# Antibody variants against a Chloroflexota DUF3786 protein

The target, a DUF3786 domain-containing protein from Chloroflexota: MGLKDKKLVNLQEIEGAVSPHTRQIDMALKTRKEALEYVADVPKLAEFIGGKAESLGIGEDWAISKEIFPGVQVFFIFNRADDEFPSNLRVLFSGDRIKLMKGEDLAGFVILYVIHMLRYVRDSNPGKQLPEVCYRV

The starting antibody Fv: VH: QVQLVQSGAEVKKPGASVKVSCKAFGYTFTKHYIHWVRQAPGQGLEWVGWIKPKDGDTRYAQKFQGRVTMTRDTSISTAYMELSRLRSDDTAVYYCARIRLRNTVYFYSWGQGTMVTVSS VL: DIQMTQSPSSVSASVGDRVTIACQASQYIGNYLNWYQQRPGKAPQLLIYAASTLQSGVPSRFSGSGSGTDFTLTINSLQPEDFATYYCQQGFKPPVTFGGGTKLEIK

Co-folded model of the target and the binder:
Amino acid sequence: MGLKDKKLVNLQEIEGAVSPHTRQIDMALKTRKEALEYVADVPKLAEFIGGKAESLGIGEDWAISKEIFPGVQVFFIFNRADDEFPSNLRVLFSGDRIKLMKGEDLAGFVILYVIHMLRYVRDSNPGKQLPEVCYRV
Amino acid sequence: QVQLVQSGAEVKKPGASVKVSCKAFGYTFTKHYIHWVRQAPGQGLEWVGWIKPKDGDTRYAQKFQGRVTMTRDTSISTAYMELSRLRSDDTAVYYCARIRLRNTVYFYSWGQGTMVTVSS
Amino acid sequence: DIQMTQSPSSVSASVGDRVTIACQASQYIGNYLNWYQQRPGKAPQLLIYAASTLQSGVPSRFSGSGSGTDFTLTINSLQPEDFATYYCQQGFKPPVTFGGGTKLEIK
């Protein structure tokens, strides 16, 4: 049974329509998403955070899944900027044990691993001028 | 100038197979998924599946599992959809489309469609 | 999978009329709702994405509204070229799914 068959949900489906931690995640992703434009080797980024590169079929430039807790996975979904739109980073969750986690904890893990991705960006781009957020990791 | 150009109409008998091509122009073929969507005469849009051209990974709607195969040839920027064991209710226009993710997931560019008619 | 329900399935209207088309998702999809126009014999074309944002080149007589599960497409002052079939589509999570369509016919 592959990850292609997993049911993906957003935080509102976990916490309810008034999701107090969706804004927290959105802000963390918004401030860091442009740094991910500097990722050239997606399999290496996935390995760095202990996750897997994924194909989701939703038009993503790349996706990486990470098991953040036994039976709970986060999917980081990234699109590069183009002529019309800036880069975009969003998350979805999967796993049999999602209901055992509070939204606060899910948000905390999302933030932890996006920061870890920025460490990869800093480490893999020596001598480049990177977004400031890469140096606060 | 993104353009998807599909192969011509096909007439097939029940039990046969059909292979529709979709040639991409105006973008890097390997960087974007190709989805296939069909539409029976007078009916709505039905998703068939997708292929990731970079590595050939695919996903098919449950209804088509075991009958559909999606492939690509990156050297000519072309995606293919093959549907086997055709039945009369497979008569439809088959579209390839490029999907885009930004704030939402939508179909940005569509091929012109390929009519597949299945009749005895 | 997220089911998308459109209503009405068809509507008859005259040039100059205002028409609304409804779309309902079987579960919360935020504003991840797109609208397509399909003229006879043509492929669908994107009209509106993210519930309310008009695609480049789409006339301002088209508008979209709604969030969560209930969405509408409104066409103000219909033109002859607007007689077509309209589809909603959710882009919230895979697999992407379409509404059944609304055929807009000349009265």

Binder residues carry H: (heavy) or L: (light), while target residues have no prefix. Numbering is sequential along each chain. All structures and outcomes here come from computation, not measurement.

## The site

The heavy chain surrounds the target's S55–E60 loop. H:Y33 and H:H35 hydrogen-bond to its backbone, H:W50 lies along S55–G57, and H:I99 meets I58. Heavy CDR3 also reaches N79, the acidic D82 and E84, and F85. The light chain covers L8–E13 and the strand residue R90.

Each variant is compared with its parent sequence, the best design so far.

## H:L101→G / L:G30→D

With these changes, the binder is expected to bind far more tightly. H:L101 lies against I58–E60 and N79, whereas glycine hardly reaches the target. Nearby H:N103 gains hydrogen bonds to I77 and N79, suggesting that a smaller, more flexible neighbor lets it settle against that strand. Neither residue at L:30 makes steady contact here, but the changes are not tested separately. Both are carried forward.

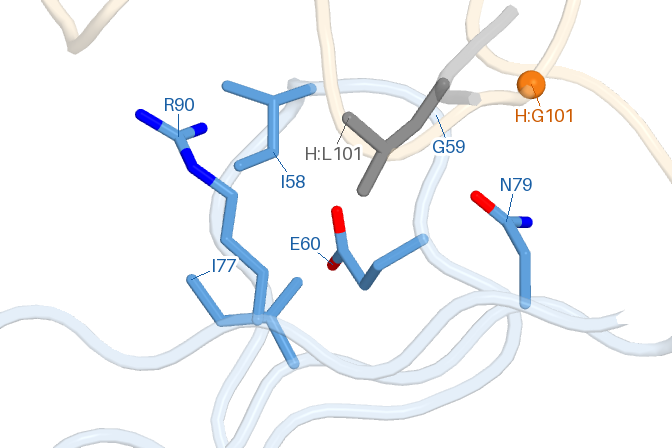
H:L101→G near I58–E60, I77 and N79, with the old side chain gray, the new orange and target residues blue. Here and below, any dashes link polar atoms that lie close in one sampled model; the description keeps to bonds found in a majority of the models.

## H:N103→R / L:Y49→N

The prediction is that this pair weakens binding. The compact amide residue H:N103 hydrogen-bonds with I77, N79, N88 and R90. Arginine, perhaps too long for that niche, rests on F85 instead. L:49 is peripheral in either form. The parent sequence stays.

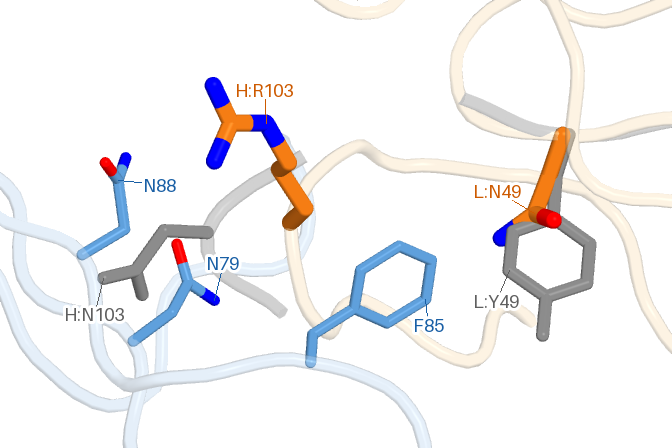
H:N103→R / L:Y49→N near N79, F85 and N88, with the old binder overlaid on the new pose.

## H:Y33→H / H:I99→Y

For predicted binding, these changes are highly detrimental. In the parent sequence, H:Y33 hydrogen-bonds to L56, G57 and E60, while H:I99 touches I58 and G59. Histidine may fall short and tyrosine may crowd the loop, but the variant cannot be placed reliably, so its contacts are unknown.

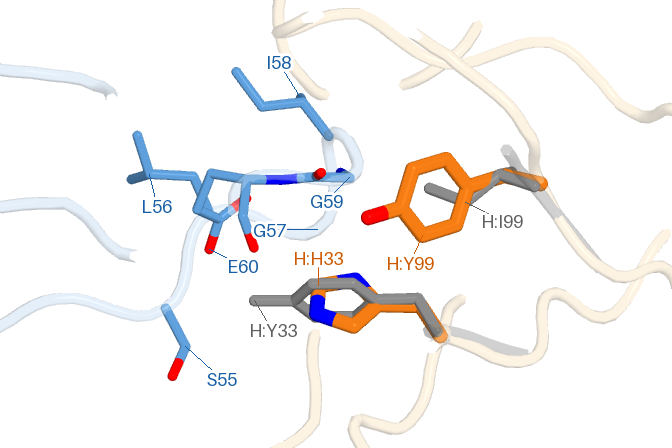
H:Y33→H / H:I99→Y overlaid on the earlier pose beside S55–E60.

## H:W50→L / H:D57→T

Against the parent sequence, this variant is predicted to lose heavily on binding. The changes remove a broad ring covering S55–G57 and a carboxylate hydrogen-bonded to S55. Poorer support for that loop is plausible, though no trustworthy pose emerges to confirm it.

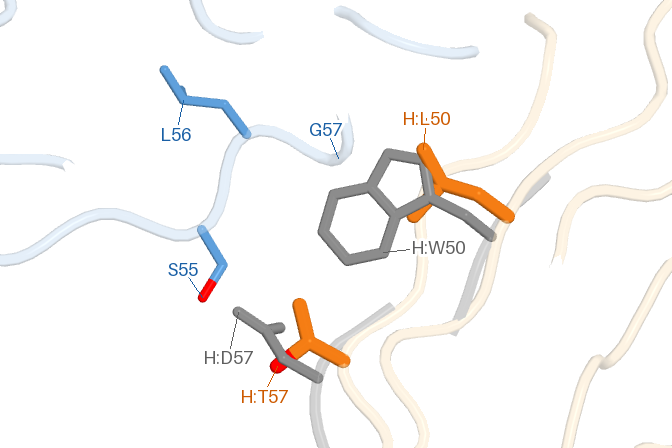
H:W50→L / H:D57→T beside S55, L56 and G57.

## L:K93→V

In silico, this variant's affinity improves greatly over the parent sequence. Valine keeps lysine's contact with L8 but gives up a hydrogen bond to its backbone and a salt bridge with E13. L:Q27 now bonds to that backbone, and H:R100 gains D82 and F85. A short hydrophobic side chain seems to suit L8, and exposed salt bridges often contribute little. Valine is carried forward.

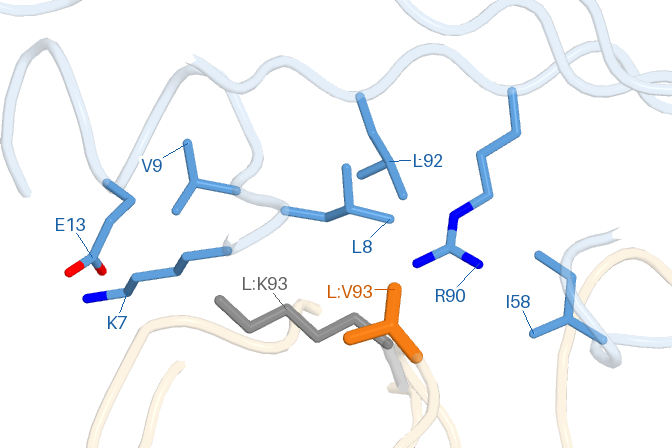
L:K93→V near L8, E13 and I58.

## L:Y28→T / L:F92→Y

With this pair, the binder is expected to bind much less tightly. L:Y28 spans Q12, E13 and A17, while threonine retains only Q12. At L:92, phenylalanine nestles against V9, N10 and L92, but tyrosine leans on R90. Either loss could matter.

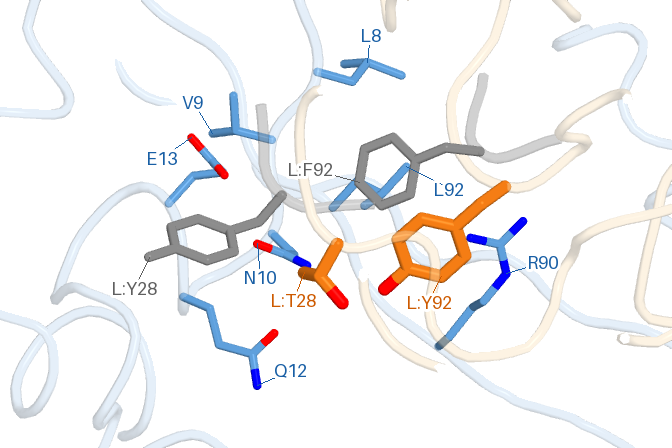
L:Y28→T / L:F92→Y near V9, Q12, E13, R90 and L92.

## L:Y28→R / L:Y32→W

These changes are predicted to weaken binding sharply. L:R28 still reaches Q12 and A17 and bonds to E13, but no longer lies against it. The bulkier L:W32 only grazes R90, where tyrosine fits closely. H:N103 also loses its bonds to N88, so the disturbance may spread across chains.

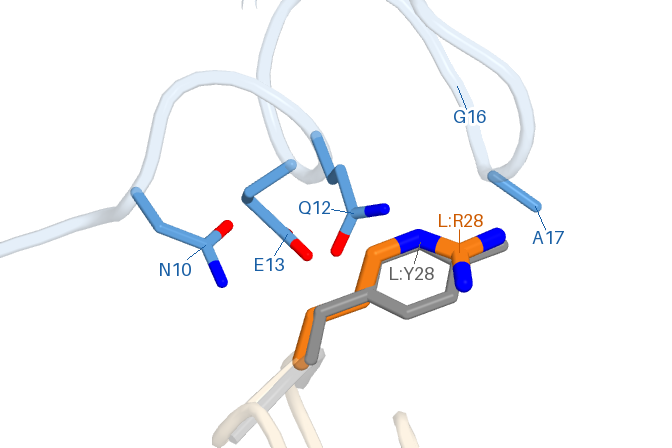
L:Y28→R beside Q12, E13 and A17.

## H:I99→P / H:N103→D

For modelled binding, this pair is detrimental. Proline loses isoleucine's hold on I58 and G59. Aspartate keeps a bond to N88 but loses I58, I77 and R90. Unlike asparagine, its side chain cannot donate hydrogen bonds to backbone carbonyls, which may contribute.

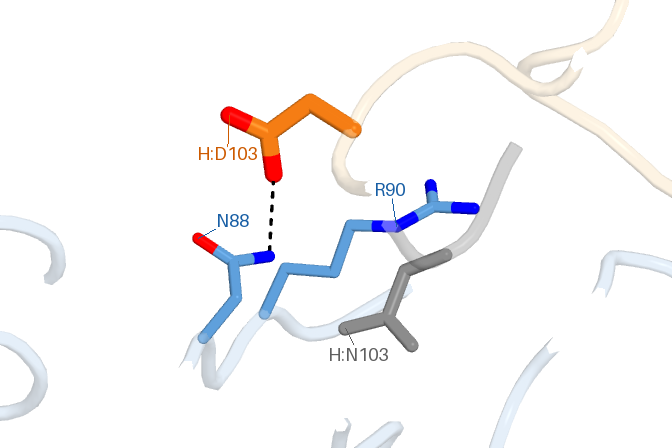
H:N103→D near N88 and R90, with the old binder overlaid on the new pose.

## L:F92→Y

Against the parent sequence, this change alone is predicted to lose by a wide margin. Tyrosine keeps N10 and the backbone bond to R90, but leaves the hydrophobic V9 and L92. Its hydroxyl probably suits that nonpolar patch poorly. This could account for the earlier L:Y28→T / L:F92→Y result, leaving threonine's effect unresolved.

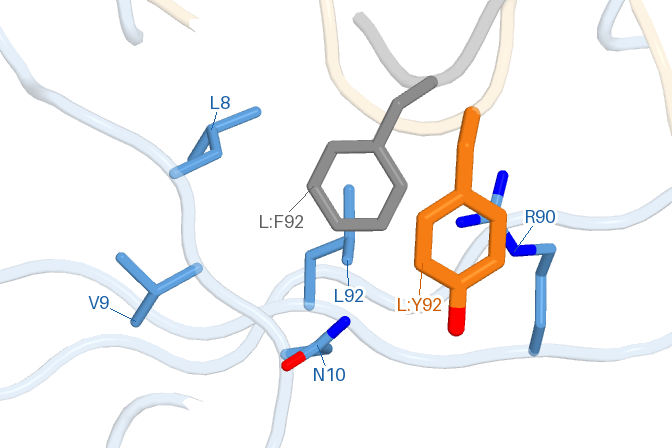
L:F92→Y among V9, N10, R90 and L92.

## L:Y28→E / L:F92→W

Computed affinity falls far below that of the parent sequence. Glutamate gives up the ring's broad contact and merely brushes E13, a like charge. Tryptophan, like tyrosine, favors R90 over V9 and L92, suggesting that the patch has little room beyond phenylalanine.

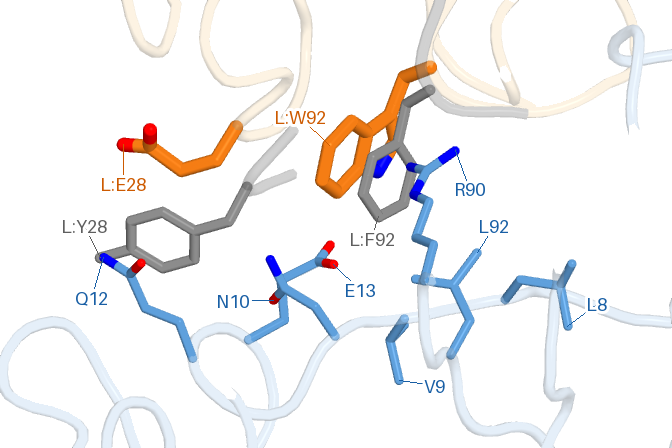
L:Y28→E / L:F92→W near V9, E13, R90 and L92.

## H:R100→K / L:P94→W

With these changes, much looser binding is expected. H:R100 engages D82, E84 and F85, whereas lysine, lacking the broad guanidinium group, keeps only the E84 salt bridge. Tryptophan trades proline's contact with I58 for K4. Their shares of the loss cannot be separated.

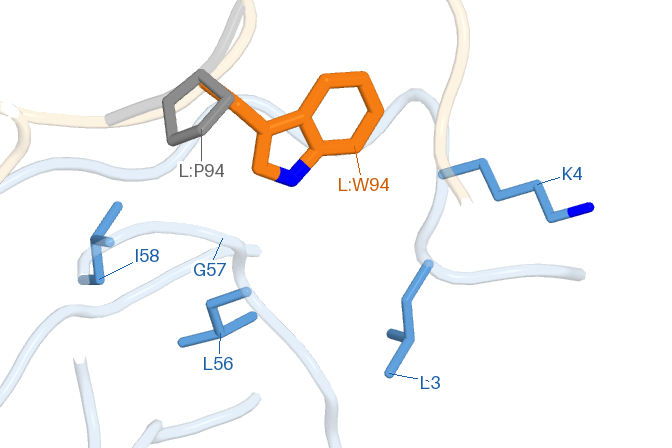
L:P94→W near K4 and L56–I58.

## H:I99→V / H:N103→G

The expectation is that this pair weakens binding. The shorter valine loses I58 and only skims G57 and G59. Glycine makes no stable contact, giving up asparagine's entire hydrogen-bond network. Both changes probably leave the interface less well filled.

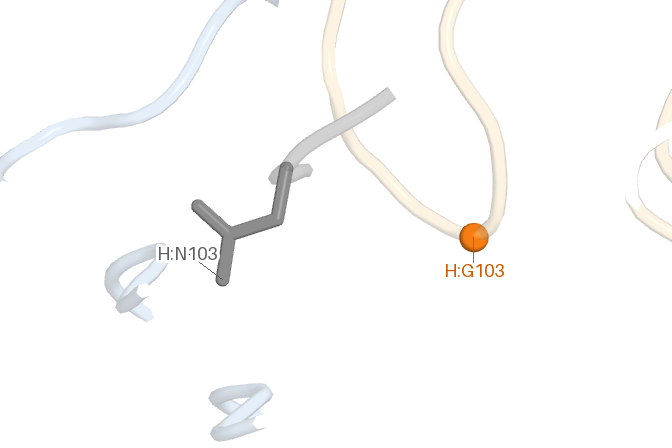
H:N103→G, with the old binder overlaid on the new pose and no target residue near enough to draw.

## H:Y108→D / L:V93→I

For predicted binding, this pair is beneficial. Isoleucine, one carbon larger than valine, keeps L8 and also reaches I58. Neither residue at H:108 contacts the target steadily. Added hydrophobic contact is the visible explanation, although no variant isolates it. Both changes join the parent sequence.

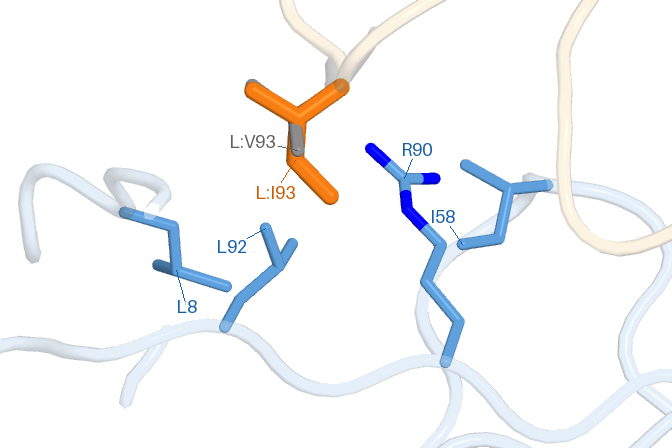
L:V93→I near L8, I58, R90 and L92.

## H:T104→V / L:I29→L

Against the parent sequence, this variant is predicted to lose on binding. H:104 keeps its backbone bond with I58, and L:29 remains at the fringe of N10, so their own contacts do not explain the result. The cost may be indirect, as H:I99 loses G59 and H:N103 loses a bond to N88.

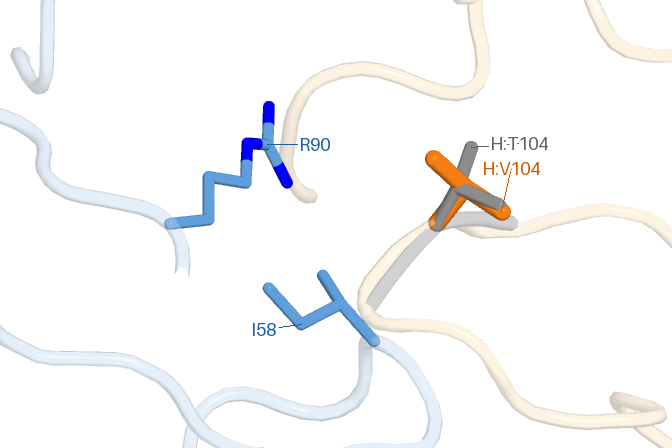
H:T104→V beside I58 and R90.

## H:R59→W

In silico, affinity is about on par with the parent sequence. Tryptophan lies against K4 as arginine does, but drops the hydrogen bond to its backbone. That bond may be dispensable, or offset by the ring's contact. Arginine is retained.

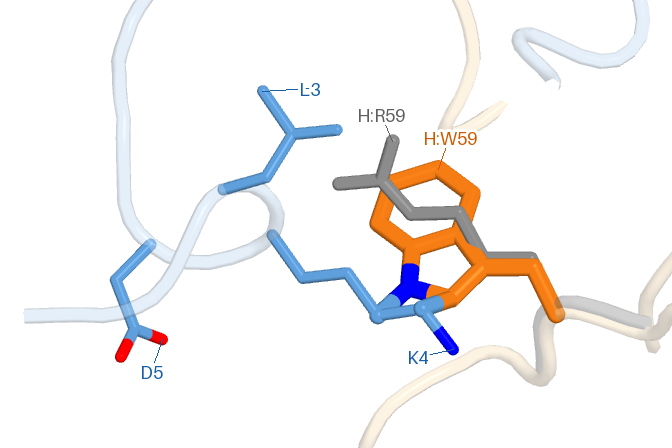
H:R59→W beside L3, K4 and D5.

## The resulting design

The best design overall: VH: QVQLVQSGAEVKKPGASVKVSCKAFGYTFTKHYIHWVRQAPGQGLEWVGWIKPKDGDTRYAQKFQGRVTMTRDTSISTAYMELSRLRSDDTAVYYCARIRGRNTVYFDSWGQGTMVTVSS VL: DIQMTQSPSSVSASVGDRVTIACQASQYIDNYLNWYQQRPGKAPQLLIYAASTLQSGVPSRFSGSGSGTDFTLTINSLQPEDFATYYCQQGFIPPVTFGGGTKLEIK

It carries H:L101→G / H:Y108→D / L:G30→D / L:K93→I and is predicted to bind far better than the start. Its interface is modelled with confidence, and L:D30 now hydrogen-bonds to N10.

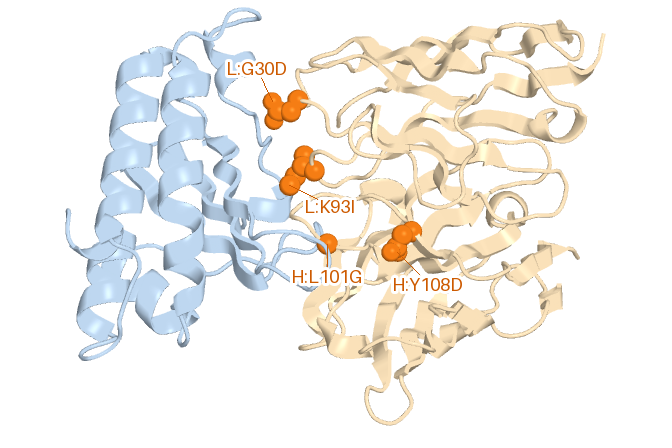
The final complex, with the target pale blue, the binder pale orange and side chains that differ from the start as orange spheres.

## What this target wants

The predictions most clearly favor hydrophobic residues in light CDR3: phenylalanine at L:92 against V9 and L92, and valine or isoleucine at L:93 against L8. They disfavor tyrosine at L:92 and lysine at L:93.

Paired changes give less specific support elsewhere. In heavy CDR3, the predictions favor isoleucine at H:99 against I58, arginine at H:100 by the acidic loop, glycine at H:101, and asparagine at H:103 bonding to the strands. They also favor keeping the aromatics H:Y33 and H:W50 on the S55–E60 loop, L:Y28 by Q12 and E13, and L:Y32 on R90, along with compact L:P94. Variants that replace those rings, alter H:N103 or add bulk at L:92 or L:94 all fare worse, while H:59 accepts either arginine or tryptophan.